The target, a bacterial N-acetyltransferase domain-containing protein: MTLPRLANANIVIRPFEPADADEFVRAAHESIETVGQWMSWCSRSFTRESALEWFASCDQDRAAGRAFDMGIFCATTGQLLGGAGINQLSPHHRYGNIGYWVRQSRQGCGIARQAVALLRDFGFQQLGLFRLEIVMGVGNTASEAVAIAAGATFECRARDSIFLHGQPMDTDIY

The starting binder, a 114-residue nanobody: DVQLQESGGGLVQAGGSLRLSCAASGSILSLVSVGWWRQAPGKEREFVARIRQISGPDLADSVKGRFTISIDSAENTLALQMNRLKPEDTAVYYCFARKKGDYWGQGTQVTVSS

The two are predicted to dock like this:
């Protein structure tokens, strides 16, 4: 599958490259207070080697059609803004999950909403999916706002459906 | 290098449950991916479930809704809770980890009788 250019005036979504590793680490380390609240990998212990291993894993999954996890980059400066992708693909049932995070210094600027919109269109139009889900921990109002702004509809609350920071946690599914 | 040891396999009747566990020699949270694959007699090894460090859990279509994958960070173990088991789930289940390379456990047999 040839990956189309996922971009608008403000952002470009593209595969991570090894050269992005240092900036990925900086973005992760600055975002512990926000992204790290909901995503355990985003911690002080995240390293350049961790980023490179993730990039390689993303490339392997994309080549196999299993997941499309990529970076969000500023269209004008090239700054890494976060990550986003379609994963947990079900080829039999034609659905997937949209995941995303935005570095702390760039939150509140509509970046996540724009990334979700680009991935939504990619998933429906290019991957031929019937359904895309966004799953978040209960109380994650920032992610909830992004899902609603992108046109997702609340469907249910799943009990103890993720394990976060050593504890089970309920999630909302949109 | 990562060493992996599975436990919890066994014989169970269809509709029953089993919980598999995998102990890792290093911090399980530092792994890019950790998960379970299975191999039935005469078939290729197939993906079952994984937790990717950044994107979270991922399950094969054939087990979604029945299996749950989790990490117990206090015990440094990966768990696979298998519910509503079917004879088709009969296989050797292998723990898998990725860091710089791929690492596999020895496997644990799960047999589901009708």
């Amino acid at each position: 599958m040839t990956l189309p250019r996922l971009a608008n005036a403000n952002i470009v979504i593209r595969p991570f490259e090894p050269a992005d590793a240092d900036e990925f680490v900086r973005a992760a380390h600055e975002s512990i207070e926000t992204v790290g609240q909901w995503m355990s990998w985003c911690s002080r212990s995240f390293t350049r080697e961790s980023a490179l291993e993730w990039f390689a894993s993303c490339d392997q999954d994309r080549a196999a059609g299993r997941a499309f996890d990529m970076g969000i980059f500023c269209a004008t400066t090239g700054q890494l803004l976060g990550g986003a992708g379609i994963n947990q693909l079900s080829p039999h049932h034609r659905y997937g999950n949209i995941g995303y995070w935005v570095r702390q210094s760039r939150q509140g600027c509509g970046i996540a909403r724009q990334a979700v919109a680009l991935l939504r269109d990619f998933g429906f139009q290019q991957l031929g999916l019937f359904r895309l889900e966004i799953v978040m921990g209960v109380g994650n109002t920032a992610s909830e706002a992004v899902a609603i702004a992108a046109g997702a509809t609340f469907e249910c609350r799943a009990r103890d459906s993720i394990f976060l920071h050593g504890q089970p946690m309920d999630t909302d599914i949109y | 290098d990562v060493q992996l040891q599975e436990s919890g396999g066994g014989l169970v009747q269809a509709g029953g449950s089993l919980r598999l566990s995998c102990a890792a020699s290093g911090s399980i949270l530092s792994l890019v991916s950790v998960g379970w694959w299975r191999q039935a007699p005469g078939k290729e090894r197939e993906f079952v479930a994984r937790i990717r460090q950044i994107s979270g859990p991922d399950l094969a279509d054939s087990v979604k809704g029945r299996f749950t994958i989790s990490i117990d960070s206090a015990e440094n173990t990966l768990a696979l809770q298998m519910n509503r088991l079917k004879p088709e789930d009969t296989a050797v289940y292998y723990c898998f980890a990725r860091k710089k390379g791929d690492y596999w456990g020895q496997g644990t047999q799960v047999t589901v009788s009708s």

Residues are numbered sequentially along each chain, not by an antibody scheme. None of these binders has been made or assayed; all structures and binding effects are computed.

The site combines an aromatic cluster (target Phe24, Trp41, Phe46 and Trp54) with acidic and polar surroundings. The nanobody's CDR2 loop lies against the cluster, while its Arg50 and Arg52 form salt bridges with target Asp61, and Arg52 another with target Asp69. The binder's own Asp61, in the framework, hydrogen-bonds to target Ser90 and the backbone of His92.

## Variant 1: I54P, D58S, K100R

Binder Ile54 rests against all four aromatics and makes a backbone hydrogen bond to target Trp41; binder Asp58 and Lys100 meet target Gln88 and Glu49, respectively. With all three replaced, predicted affinity decreases, and no reliable pose emerges. Proline lacks a backbone NH and may distort the loop, though the edits cannot be judged separately.

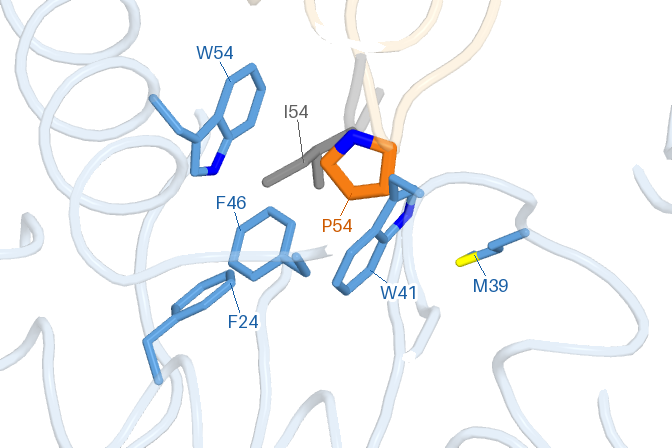
I54P laid onto the earlier pose, with the old side chain gray, the new one orange, and target Phe24, Trp41, Phe46 and Trp54 blue. Here and below, any dashes link polar atoms that lie close in one sampled model; some don't hold up in repeat predictions, and the text doesn't count them.

## Variant 2: S55N, K99R, K100N

Binder Ser55 lies against target Trp54, while in CDR3, Lys99 grazes target Glu53 and Lys100 touches Glu49. The modelled interface deteriorates, leaving the binder's placement uncertain. Crowding at position 55 or loss of positive charge near the glutamates could contribute.

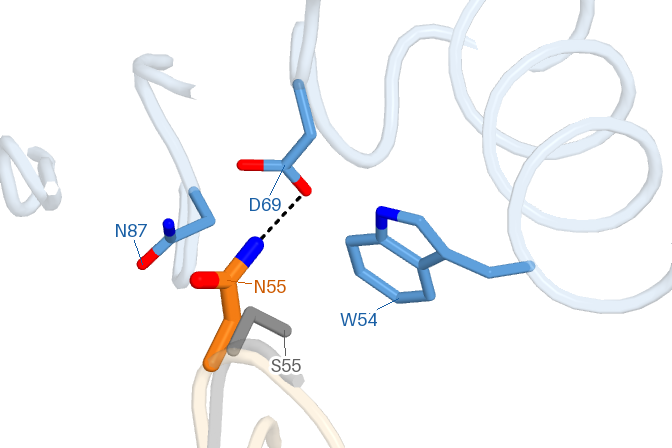
S55N with target Trp54, Asp69 and Asn87.

## Variant 3: V32R, K100Y

Val32, in CDR1, sits against Glu53 and Trp54 on a target helix, and binder Lys100 against target Glu49. Substituting arginine and tyrosine lowers predicted affinity. New contacts cannot be assigned, but arginine may be too long here despite its complementary charge.

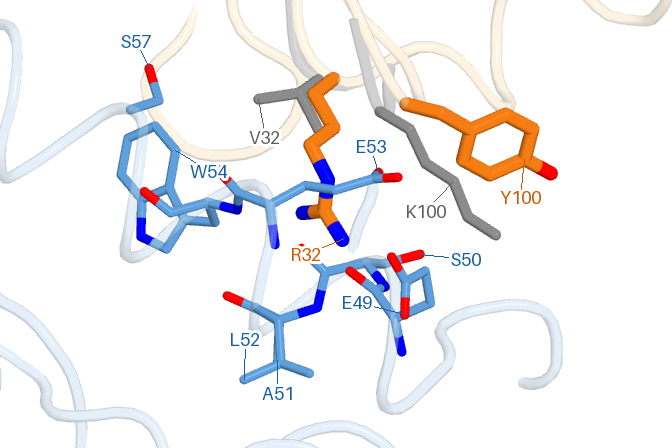
V32R and K100Y laid onto the earlier pose, beside target Glu49, Glu53 and Trp54.

## Variant 4: V32T

This edit swaps a methyl of binder Val32 for a hydroxyl, next to target Glu53 and Trp54. Predicted affinity falls, and the pose becomes doubtful. Because the shape scarcely changes, the position probably prefers a nonpolar surface.

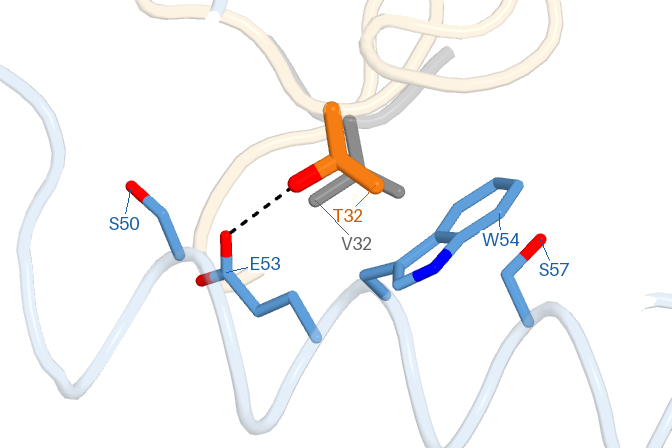
V32T with target Glu53, Trp54 and Ser57.

## Variant 5: D58I

Binder Asp58, which contacts target Gln88, becomes a branched hydrocarbon. The result is a poorer modelled interface with no dependable geometry. Isoleucine may be ill suited to a polar neighbourhood that includes target Arg66.

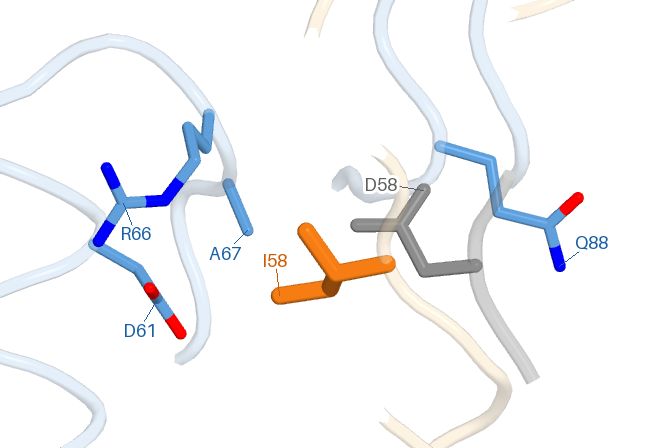
D58I with target Asp61, Arg66 and Gln88.

## Variant 6: V32Y, R98Y, K100R

Tyrosines replace binder Val32, beside target Glu53 and Trp54, and Arg98, which hydrogen-bonds to target Gln60; arginine replaces the lysine facing target Glu49. Predicted affinity decreases. The complex is too uncertain to interpret, although two added rings may be hard to accommodate along the helix.

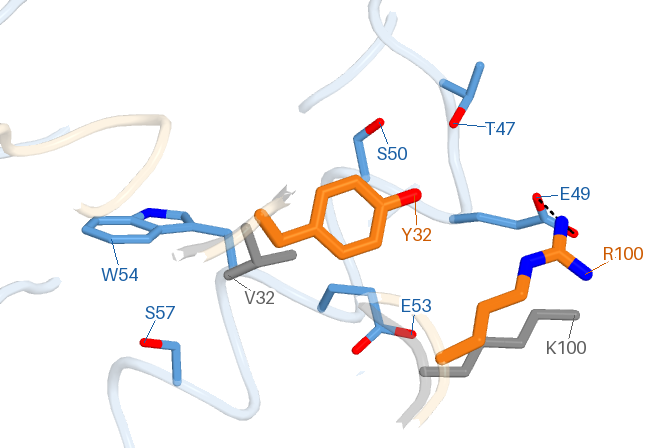
V32Y and K100R with target Glu49, Glu53 and Trp54.

## Variant 7: I54P, D58S, R98Y

These edits alter the binder's contacts with the target's aromatic cluster, Gln88 and Gln60, respectively. The modelled interface deteriorates and has no clear pose. I54P and D58S also occur in variant 1, which casts suspicion on the pair without isolating either.

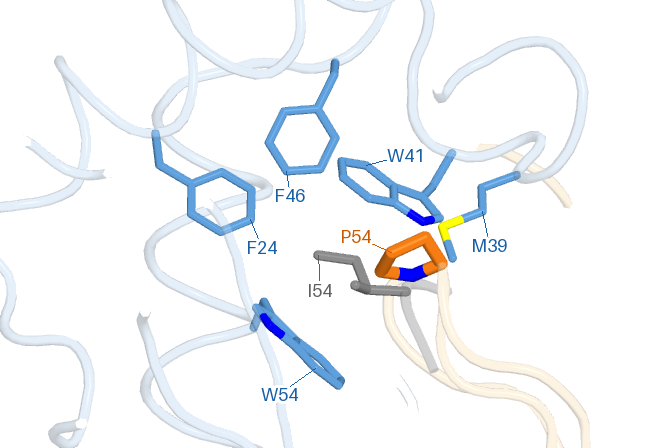
I54P laid onto the earlier pose, among target Phe24, Trp41, Phe46 and Trp54.

## Variant 8: I54F

Phenylalanine takes the place of binder Ile54 amid the target's four aromatic residues. Predicted affinity drops, and the binder cannot be placed with confidence. Aromatic rings pack well together only with suitable room and angles, which this one may lack.

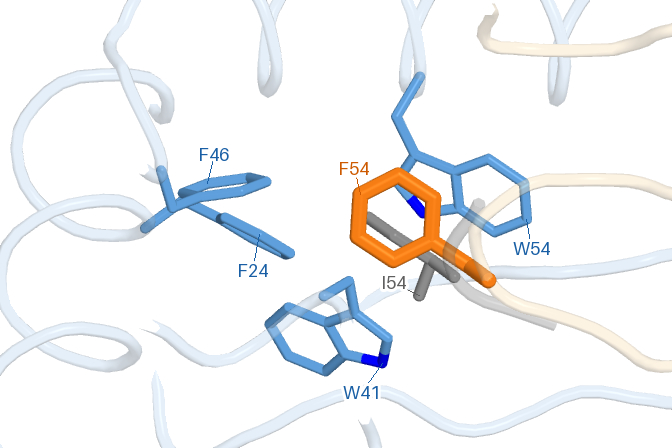
I54F with target Phe24, Trp41, Phe46 and Trp54.

## Variant 9: I54V

Valine keeps the branching of binder Ile54 but offers the aromatic cluster one carbon fewer. The modelled interface worsens, with no trustworthy contacts to inspect. Together with I54F, this suggests that size and shape matter here as well as hydrophobicity.

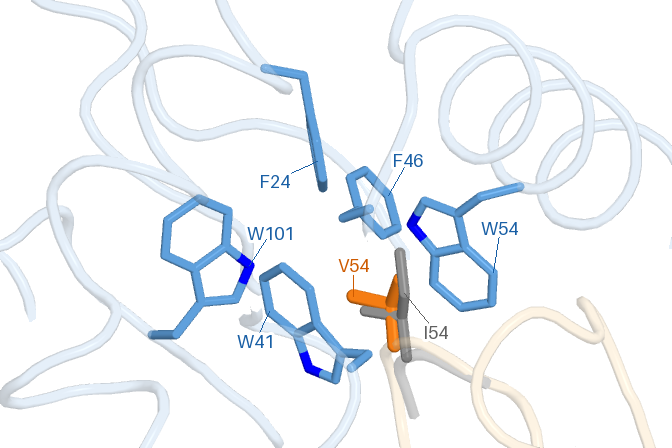
I54V with target Phe24, Trp41, Phe46 and Trp54.

## Variant 10: I54S, S55W

Bulk shifts from binder position 54, in the cluster, to position 55, against target Trp54. Predicted affinity decreases, and the arrangement is unresolved. Serine probably leaves the cluster underfilled in a way that a neighbouring tryptophan cannot repair.

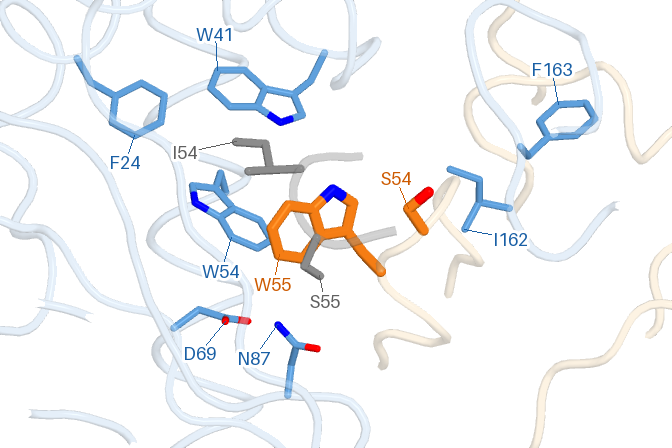
I54S and S55W with target Phe24, Trp41, Trp54 and Asn87.

## Variant 11: S55P, D58Y

Binder Ser55 and Asp58, touching target Trp54 and Gln88 respectively, become proline and tyrosine. The modelled interface deteriorates. No convincing pose shows why, but either a constrained backbone or a bulky ring could disturb CDR2. The starting design is still the running best.

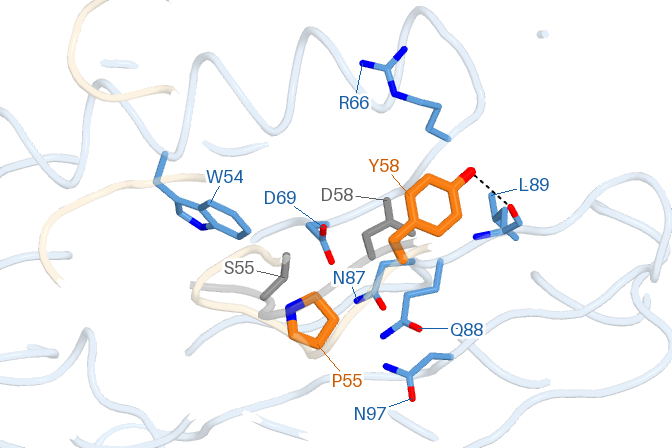
S55P and D58Y with target Trp54, Arg66, Asn87 and Gln88.

## Variant 12: R98Q

Binder Arg98, hydrogen-bonded to target Gln60, gives way to a shorter, neutral side chain. Predicted affinity increases, and R98Q is carried forward in the running best. Gln98 bonds to both Ser57 and Gln60 of the target, plausibly because its amide can donate and accept hydrogen bonds at a suitable reach. Elsewhere, binder Lys64 loses its bond to the backbone of target Gln88.

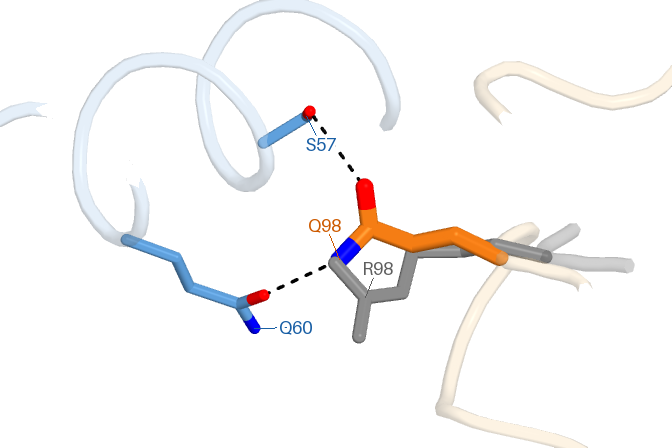
R98Q with target Ser57 and Gln60.

## Variant 13: Q53L

In the running best, binder Gln53 only brushes target Trp41 and Phe46. With leucine, predicted affinity is essentially unchanged, and the edit is not kept. Leu53 does settle against Trp41, but this contact apparently brings little net benefit.

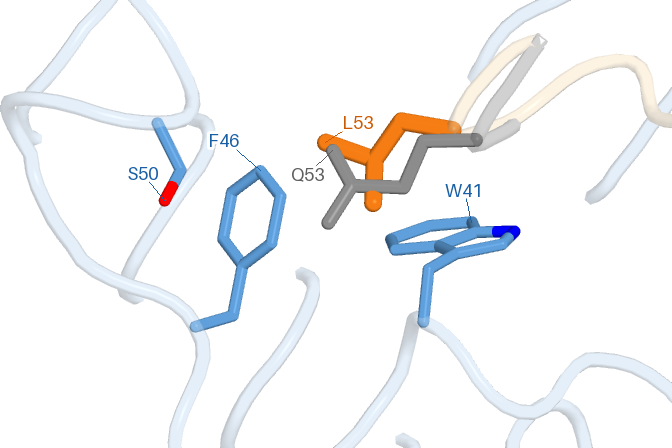
Q53L with target Trp41, Phe46 and Ser50.

## Variant 14: V32P

Proline replaces binder Val32 against target Glu53 and Trp54. The modelled interface deteriorates relative to the running best, and its geometry is uncertain. Although nonpolar, proline restricts the backbone, perhaps unfavourably in this sequence context.

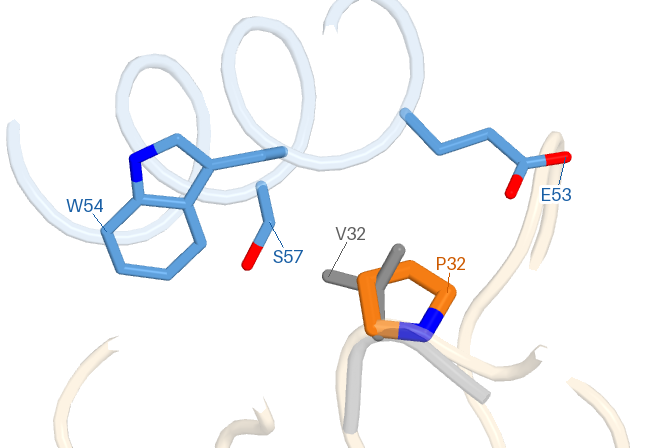
V32P with target Glu53, Trp54 and Ser57.

## Variant 15: V32P, V34I, S55T

The same proline is combined with edits at binder Val34, which has no persistent target contact, and Ser55, now only skimming target Trp54, Asp69, Asn87 and Gln88. The modelled interface improves, and all three edits enter the running best.

Pro32 lies against target Glu53, Trp54 and Ser57, and Thr55 against target Trp54 and Asn87; Ile34 makes no lasting contact. Since V32P alone is unfavourable, one or both companions must matter. Threonine's extra methyl may tighten the packing, or Ile34 may help CDR1 accommodate proline.

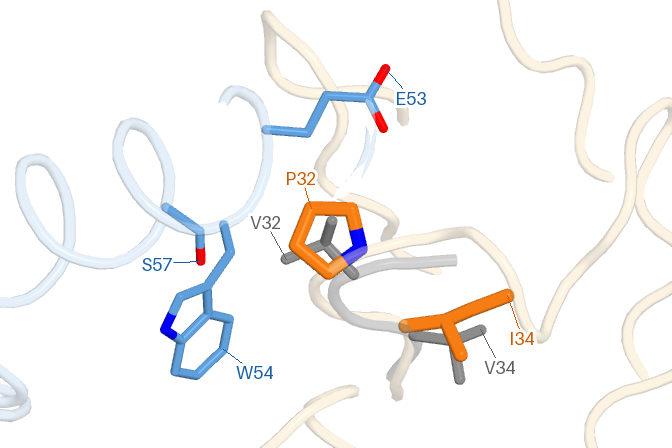
V32P and V34I with target Glu53, Trp54 and Ser57.

## Variant 16: K100N, G101R

Binder Lys100 now has only glancing contact with target Glu53, and Gly101 has no regular partner on the target. Predicted affinity increases, and both edits are kept. Asn100 still just grazes Glu53 and Arg101 gains no stable partner, so the contacts do not explain the gain.

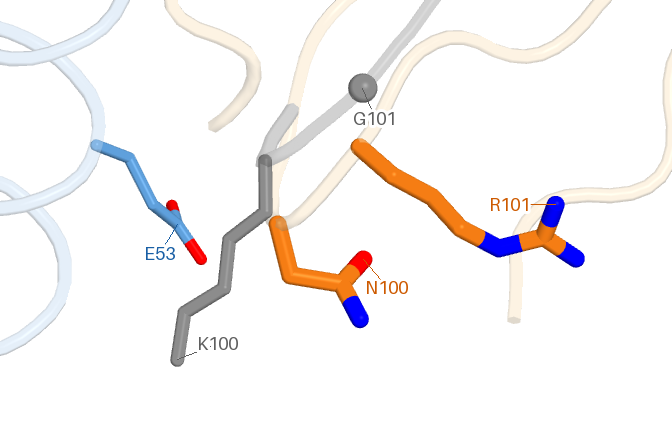
K100N and G101R with target Glu53.

## The resulting design

The best design overall carries V32P, V34I, S55T, R98Q, K100N and G101R: DVQLQESGGGLVQAGGSLRLSCAASGSILSLPSIGWWRQAPGKEREFVARIRQITGPDLADSVKGRFTISIDSAENTLALQMNRLKPEDTAVYYCFAQKNRDYWGQGTQVTVSS

It is predicted to be far better than the start, although confidence in its interface is moderate. In this model, binder Lys99 forms a salt bridge with target Glu53, and binder Lys64 hydrogen-bonds to target Tyr95.

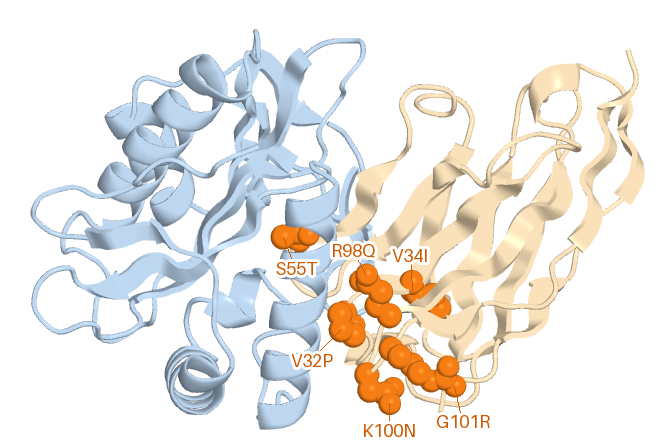
The whole final complex, with the target pale blue, the binder pale orange and side chains that differ from the start as orange spheres.

The predictions favour a closely fitted nonpolar centre with polar partners around it. Binder position 54 does best with isoleucine in the aromatic cluster, and position 98 with glutamine reaching target Ser57 and Gln60. Beside target Trp54, compact residues are preferred: Pro32 and Thr55, introduced together with Ile34. Asn100 and Arg101 are favoured as a pair. Binder Arg50, Arg52 and Asp61 supply salt bridges and hydrogen bonds in both the starting and final models, though no variant tests them.

The predictions argue against enlarging or shrinking binder Ile54, putting polar or bulky residues at position 32, introducing Pro32 alone, or trading Asp58 for a hydrocarbon side chain.